# Mutating a minibinder against tRNA 5-hydroxyuridine methyltransferase

The target is tRNA 5-hydroxyuridine methyltransferase from Bacillota.

Target sequence: MAHVVNREIENYLRQLVPERDLLLKSLEEKAEQEYVSIVLPEVAQFLHLMALQSRAQNILEIGTAIGYSTIWLARVAKQNGGRVTTIEINQRRYEKALNSIKQSGLEDVISIIKAHAADILPTLSGTYDFIFVDAAKGQYSSFFEKLYPRLQTGGLIIFDNVLADGLVICNDEDIERRQRTMVRRLREFLKMITGYPGLVASVIPMGDGLVVGYKTG

Starting binder: MSIETLEEMVNSTKAKISAIYHKYAGPKARAEDSDVDTDDFSDNDMFYAEYYQQDLSMLQNLLAKAKQ

All structures and binding effects here are computed rather than measured, and only experiments could confirm them.

## 1. D35E+V36E

Carrying D35E+V36E, the binder is predicted to be severely impaired relative to the template, meaning the best design so far (here, the starting one). In the template's loop, Val36 makes a backbone-to-backbone hydrogen bond with target Arg178, while Asp35 only grazes target Arg177. The variant cannot be placed reliably on the target, so there are no new contacts to read. Glutamate has the same backbone groups as valine, but it may favor a different loop shape. Neither mutation is kept.

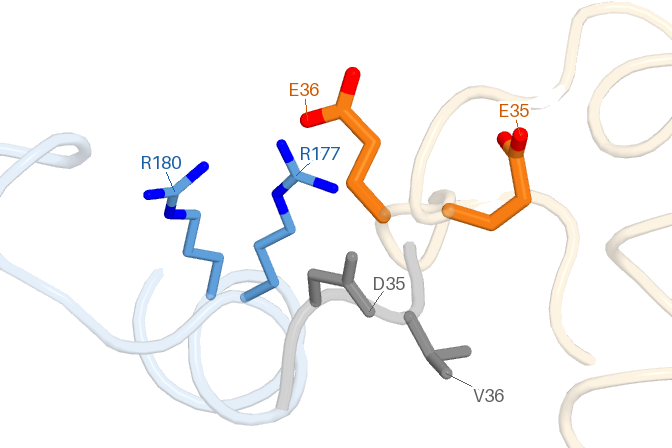
V36E and D35E near target Arg177 and Arg180, with old side chains in gray, new ones in orange and target residues in blue. Only one of the repeated predictions is pictured each time, with dashes for its possible hydrogen bonds; the text follows the consensus of the predictions, so the two can differ.

## 2. D43M+M58L

The D43M+M58L form is predicted to grip the target less tightly. Both positions lie in the binder's second helix. Leu58 rests against target Tyr35, as methionine does. Met43 keeps the backbone hydrogen bond to target Gln139 and adds packing there, but gives up the aspartate's salt bridge to target Arg185. That lost charge pair is the likelier cost, although the two mutations are not separated. The template stays.

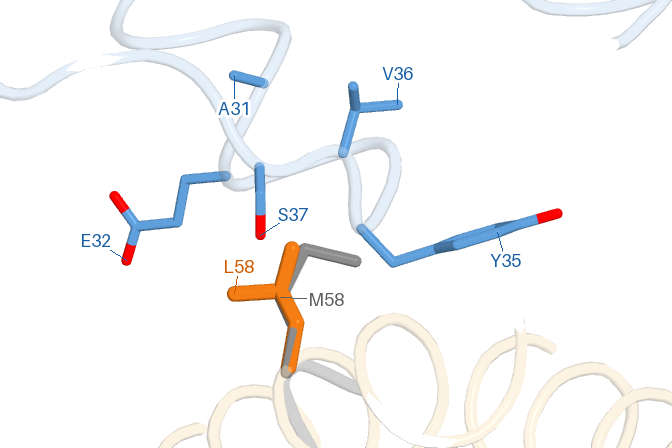
M58L near target Tyr35, Val36 and Ser37, with the old binder laid onto the new pose.

## 3. F41Y+F47K

With F41Y+F47K, the binder is expected to bind far worse than the template. Binder Phe41, in the loop, only brushes target Arg185, whereas Phe47 in helix 2 nestles among target Ile89, His116, Ala136 and Gln139. No dependable bound arrangement emerges for the variant, and it is dropped. A flexible, charged lysine is plausibly a poor substitute for a flat hydrophobic ring, since burying a charge means stripping away its water.

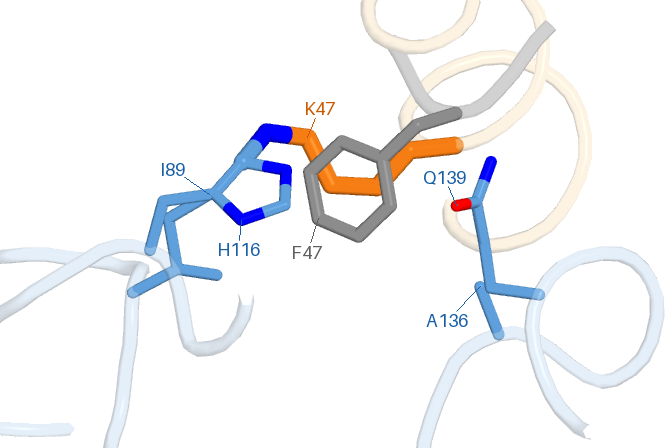
F47K among target Ile89, His116, Ala136 and Gln139.

## 4. E32M+D43E

Introduce E32M+D43E and you get a decline in predicted binding. Binder Glu43 keeps the salt bridge to target Arg185 but loses the backbone hydrogen bond to target Gln139. In the loop, Met32 makes no lasting contact, where glutamate lightly touches target Arg178. Nearby, binder Ala31, Asp33 and Ser34 all lose their backbone bonds to that arginine. New hydrogen bonds from binder Ser34 and Glu50 to target Arg177 and Gly138, respectively, apparently do not compensate. The template is unchanged.

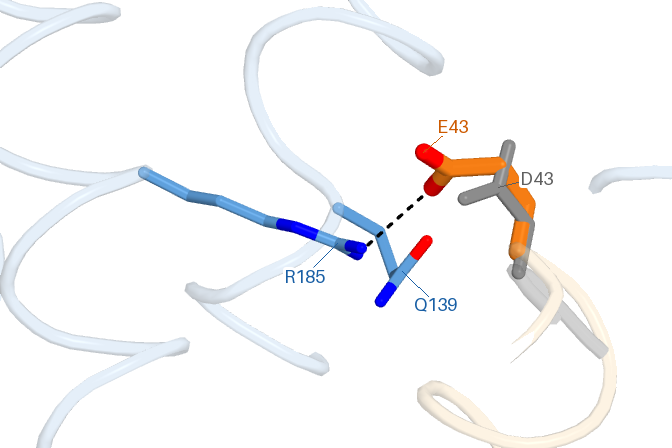
D43E beside target Gln139 and Arg185.

## 5. F47K+N61W

For F47K+N61W, predicted affinity is sharply down. In the template's second helix, Asn61 lies against target Tyr35, and Phe47 occupies the site around target Ile89 and His116. The variant has no trustworthy placement and is discarded. Both variants with Lys47 behave this way, which points toward the lysine and leaves the effect of the bulky tryptophan unknown.

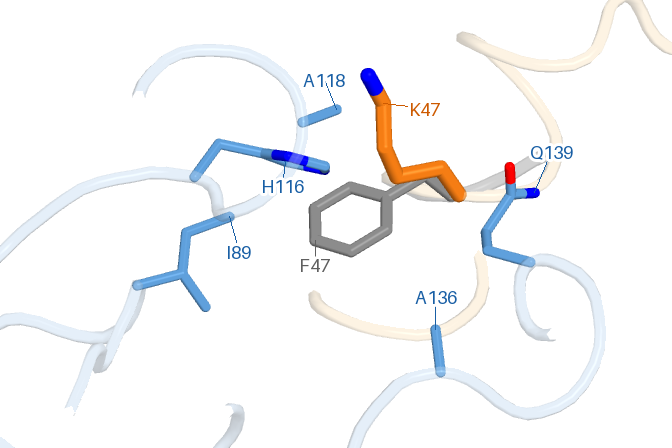
F47K with target Ile89, His116, Ala118, Ala136 and Gln139.

## 6. D35Y+D55G

Here's what D35Y+D55G does to this binder: it greatly lowers computed affinity. Binder Asp35 is marginal to the interface, but Asp55 in helix 2 forms a salt bridge with target Arg92. Glycine removes that carboxylate and also tends to destabilize helices. Either effect could matter, as could tyrosine in the loop, but the modelled complex is too uncertain to tell. The template stands.

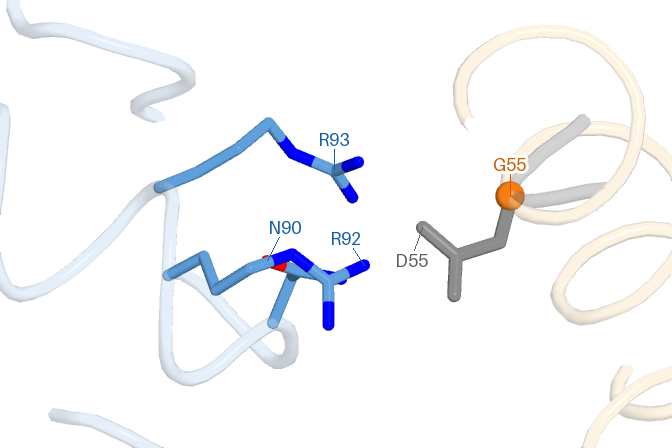
D55G near target Asn90, Arg92 and Arg93, with the variant laid onto the earlier design's pose.

## 7. F47H+Y48T

Carrying F47H+Y48T, the binder is impaired in modelled binding relative to the template. Of the four target residues around binder Phe47, His47 retains only Ala136. Binder Tyr48 lies against target Ile89 and His116, while the shorter Thr48 finds no steady partner. Smaller, more polar side chains seem unable to cover this patch as the two large rings do, and the pair is not kept.

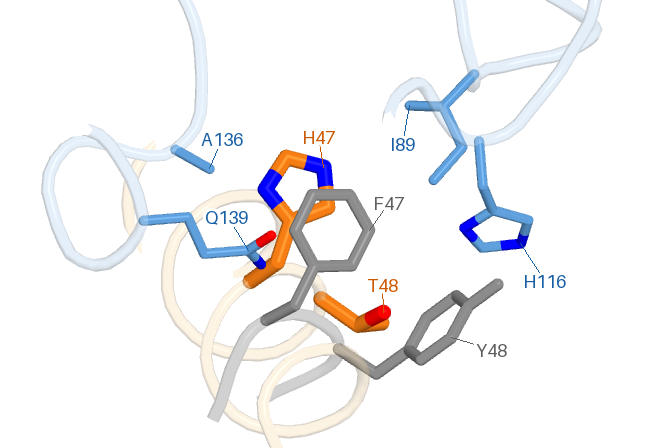
F47H and Y48T facing target Ile89, His116, Ala136 and Gln139.

## 8. V36Q+L59D

The V36Q+L59D form is expected to hold the target less tightly. In helix 2, Asp59 turns leucine's glancing contact with target Arg92 into a salt bridge, and binder Met46, Glu50 and Lys65 also gain contacts. However, loop residue Gln36 loses the backbone bond to target Arg178, as do binder Ala31, Asp33 and Ser34. The loosened loop appears to outweigh the gains along the helix, and the template remains.

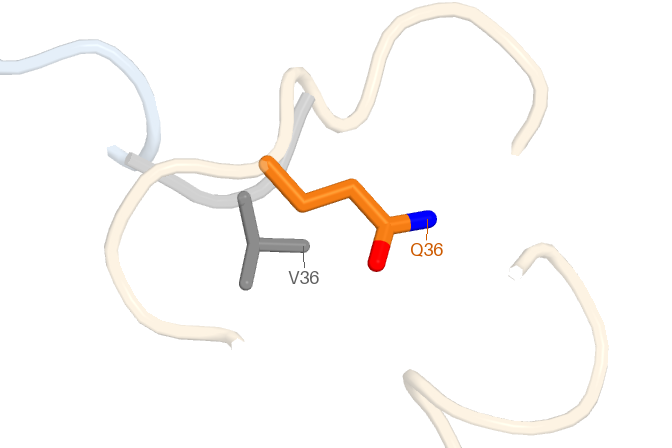
V36Q, with no target residue close enough to be drawn.

## 9. S34D+V36F

With S34D+V36F, the binder is predicted to bind much worse than the template. Binder Ser34 and Val36 both pair with the backbone of target Arg178, and Ser34 also sits against target Glu176. The variant yields no credible docked structure and is set aside. Aspartate might be repelled by that glutamate, or phenylalanine might distort the loop, but neither idea is tested alone.

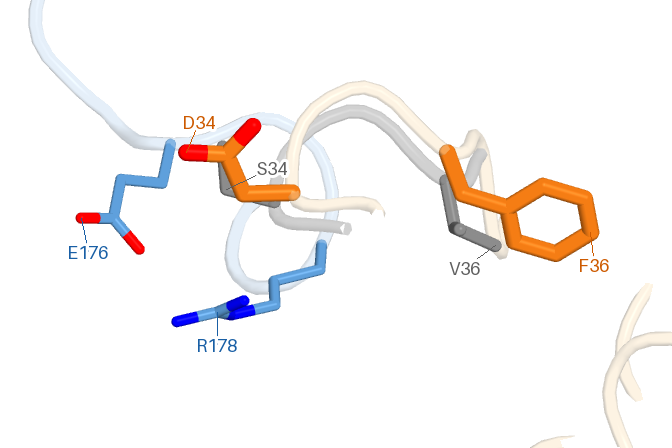
S34D and V36F near target Glu176 and Arg178.

## 10. S34V+M58E

Introduce S34V+M58E and you get an improvement in predicted binding. In helix 2, Glu58 preserves methionine's packing against target Tyr35 and adds salt bridges to target Arg92 and Arg93. Glutamate seems well suited here, with methylene groups to lie against the ring and a charged tip for the arginines.

In the loop, Val34 keeps serine's contacts with target Glu176 and Arg178 and adds a backbone bond to target Arg177, perhaps because branched valine favors an extended chain. Binder Glu50, Leu59 and Lys65 also gain contacts with target Gly138, Arg92 and Tyr35, respectively. Neither mutation can take sole credit, and both go forward in the new template.

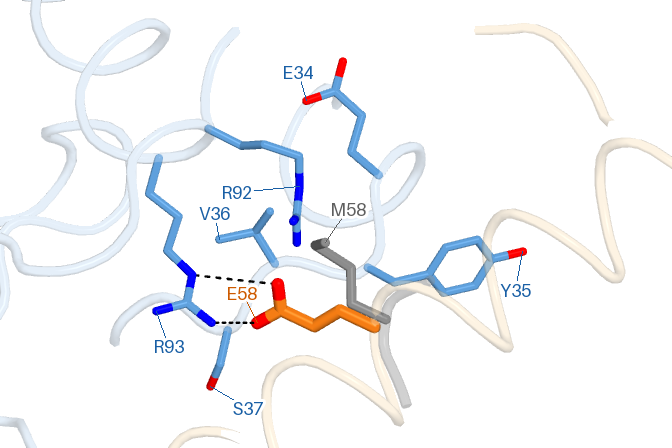
M58E with target Glu34, Tyr35, Arg92 and Arg93.

## 11. N44H+M46F

For N44H+M46F, computed affinity is up. Both mutations are in helix 2. Phe46 lies against target Thr181, Met182 and Arg185, just as Met46 does in the template, while His44 loses asparagine's faint touch on target His116. Elsewhere, binder Val34 loses its bond to target Arg177, and binder Thr38 and Tyr48 stop packing against target Arg178 and Ile89, respectively. The contacts do not explain the gain, though a rigid ring may fill the site better than methionine. This variant becomes the template.

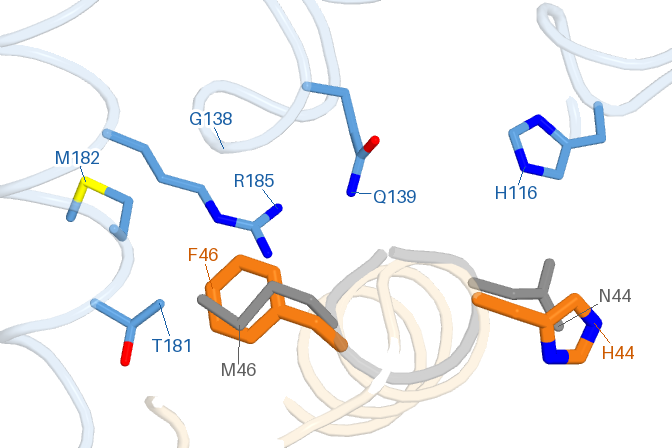
M46F and N44H with target His116, Gln139, Thr181, Met182 and Arg185.

## 12. K28D+N61G

Here's what K28D+N61G does: it lowers predicted affinity. Binder loop position 28 has no stable target contact as either lysine or aspartate. In helix 2, Gly61 gives up most of asparagine's contact with target Tyr35. Binder Ala31, Asp33 and Val34 also lose their backbone bonds to target Arg178, although binder Glu50 and Glu58 gain contacts. Lost packing, a floppier helix or a shifted loop could each contribute. Neither mutation goes forward.

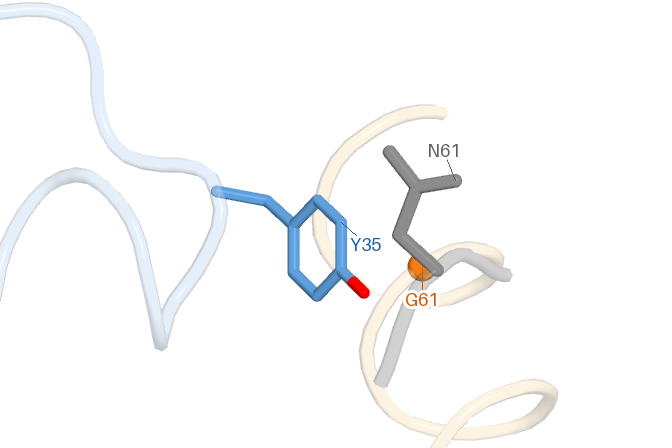
N61G beside target Tyr35.

## 13. D35I+Y51Q

Carrying D35I+Y51Q, the binder is heavily impaired in computed binding against the template. Binder Tyr51, in helix 2, covers target Ile89 and Asn90 and hydrogen-bonds to the latter. Gln51 still meets Ile89 but leaves Asn90, bonding to target Arg93 instead. In the loop, Ile35 has no steady partner, and three backbone bonds to target Arg178 disappear. Glutamine probably cannot replace the ring's broad surface, but the loop may share the blame. The template stays.

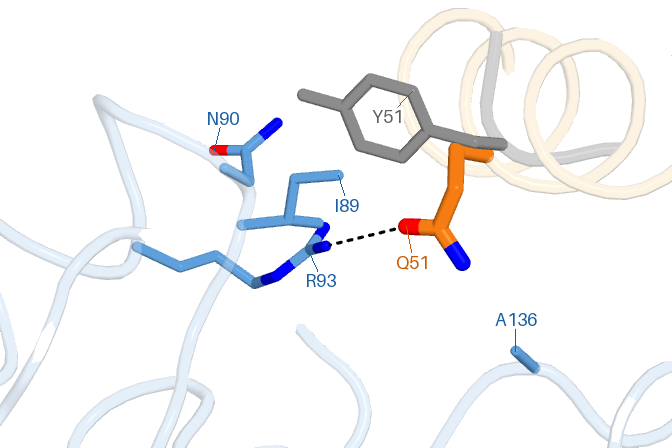
Y51Q among target Ile89, Asn90, Arg93 and Ala136.

## 14. D55Y+L59T

The D55Y+L59T form is modelled as gripping the target less tightly. These positions sit one turn apart in helix 2. Asp55 hydrogen-bonds to target Asn90 and pairs with the charge of target Arg92, while Leu59 leans on the same arginine. Tyr55 only skims those two target residues, and Thr59 makes no lasting contact. Taking away both a countercharge and a packing partner likely explains the decline, and the variant is dropped.

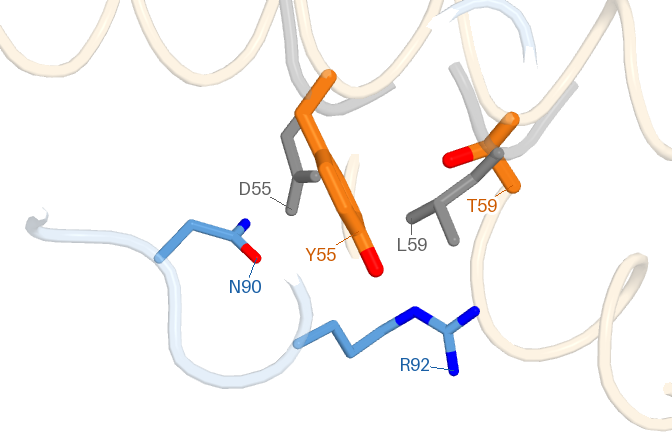
D55Y and L59T near target Asn90 and Arg92.

## 15. D43K+F46L

With D43K+F46L, the binder is expected to bind far worse than the template. In helix 2, Lys43 forfeits the salt bridge to target Arg185 and puts a positive charge near target Lys146. Leu46 only grazes target Gln139, Thr181 and Arg185, and loses the phenylalanine's contact with target Met182. Repulsion and thinner packing plausibly add up. The template is retained.

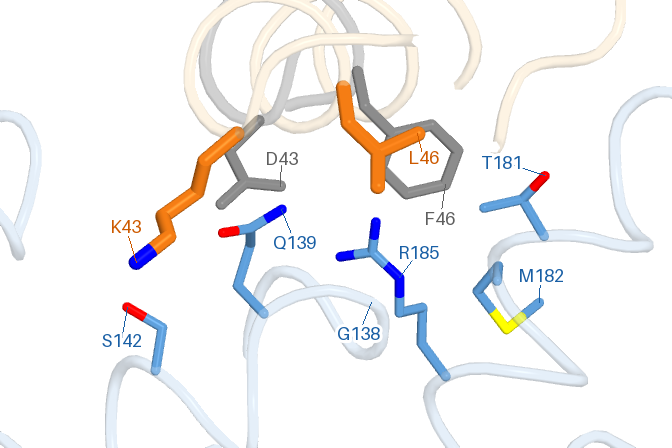
F46L and D43K with target Gln139, Ser142, Thr181, Met182 and Arg185.

## 16. D43Y+Q53E

Introduce D43Y+Q53E and you get a steep decline in predicted binding. Binder Tyr43 spreads over target Gln139, Ser142 and Arg185 and makes a backbone hydrogen bond to Gln139, but it cannot form the salt bridge. Further along helix 2, Glu53 loses glutamine's light contact with target Arg178. Three of the loop's backbone bonds to that arginine go too, although binder Asp35 gains a salt bridge to target Arg177. The added contacts seem a poor trade for those lost, and neither mutation is kept.

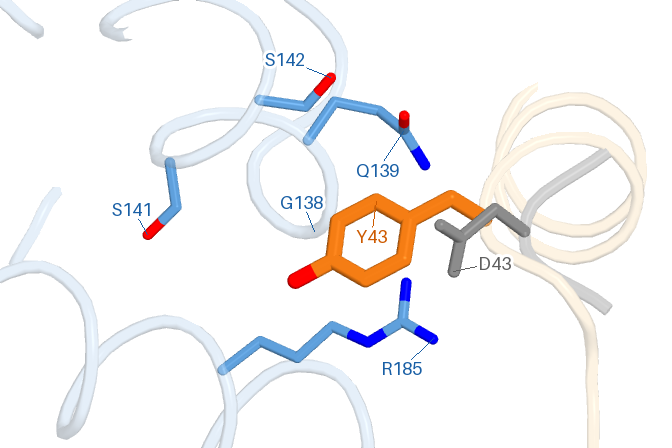
D43Y near target Gln139, Ser142 and Arg185.

## 17. Y51R+K65Y

For Y51R+K65Y, modelled affinity is down by a wide margin. In helix 2, Arg51 still touches target Ile89 but loses both packing and hydrogen bonding with target Asn90. Tyr65 trades lysine's bond to the backbone of target Gln33 for a faint contact with target Tyr35. Binder Tyr48 regains target Ile89, but binder Asp55 and Leu59 lose their hold on target Arg92. An extra positive charge near the target's arginines may unsettle this region. The template is unchanged.

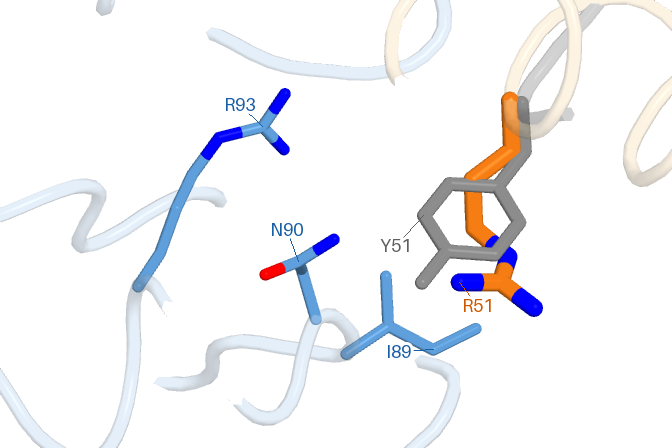
Y51R beside target Ile89, Asn90 and Arg93.

## The resulting design and what the predictions favor

The best design overall is variant 11, which carries S34V+N44H+M46F+M58E. It is predicted to bind far better than the starting binder, and its interface is modelled with confidence.

Final sequence: MSIETLEEMVNSTKAKISAIYHKYAGPKARAEDVDVDTDDFSDHDFFYAEYYQQDLSELQNLLAKAKQ

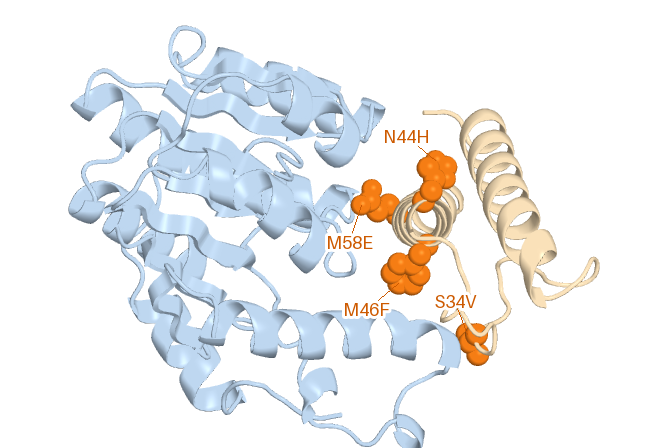
The whole final complex, with the target in pale blue, the binder in pale orange and side chains that differ from the start as orange spheres.

Because the mutations come in pairs, preferences at single positions are inferences. At the center of binder helix 2, the predictions favor aromatic side chains: Phe46 against target Thr181, Met182 and Arg185; Phe47 among target Ile89, His116, Ala136 and Gln139; Tyr48 on target His116; and Tyr51 over target Ile89 and Asn90.

Around those rings, they favor acidic residues facing arginines. Binder Asp43 pairs with target Arg185, Asp55 with target Arg92, and Glu58 with target Arg92 and Arg93. Binder Met9 and Leu59 add nonpolar packing on target Arg92, while binder Asn61, Leu62 and Lys65 cover the target stretch from Gln33 to Tyr35.

In the binder's loop, they favor a shape that lets the backbones of Ala31, Asp33, Val34 and Val36 bond to target Arg178, with compact valines at 34 and 36. Binder Asp37, Thr38 and Asp39 supply polar contacts to target Arg177, Thr181 and Arg184.

The predictions disfavor variants with positive charges at binder positions 43, 47 or 51, smaller replacements for the central rings, glycine at contacting helix positions, or larger residues at 36. Every variant that replaces binder Asp43 fares worse, even with glutamate, as does every one that replaces the lightly engaged Asp35. Be wary, too, of any new contact that comes at the cost of the loop's backbone bonds to target Arg178.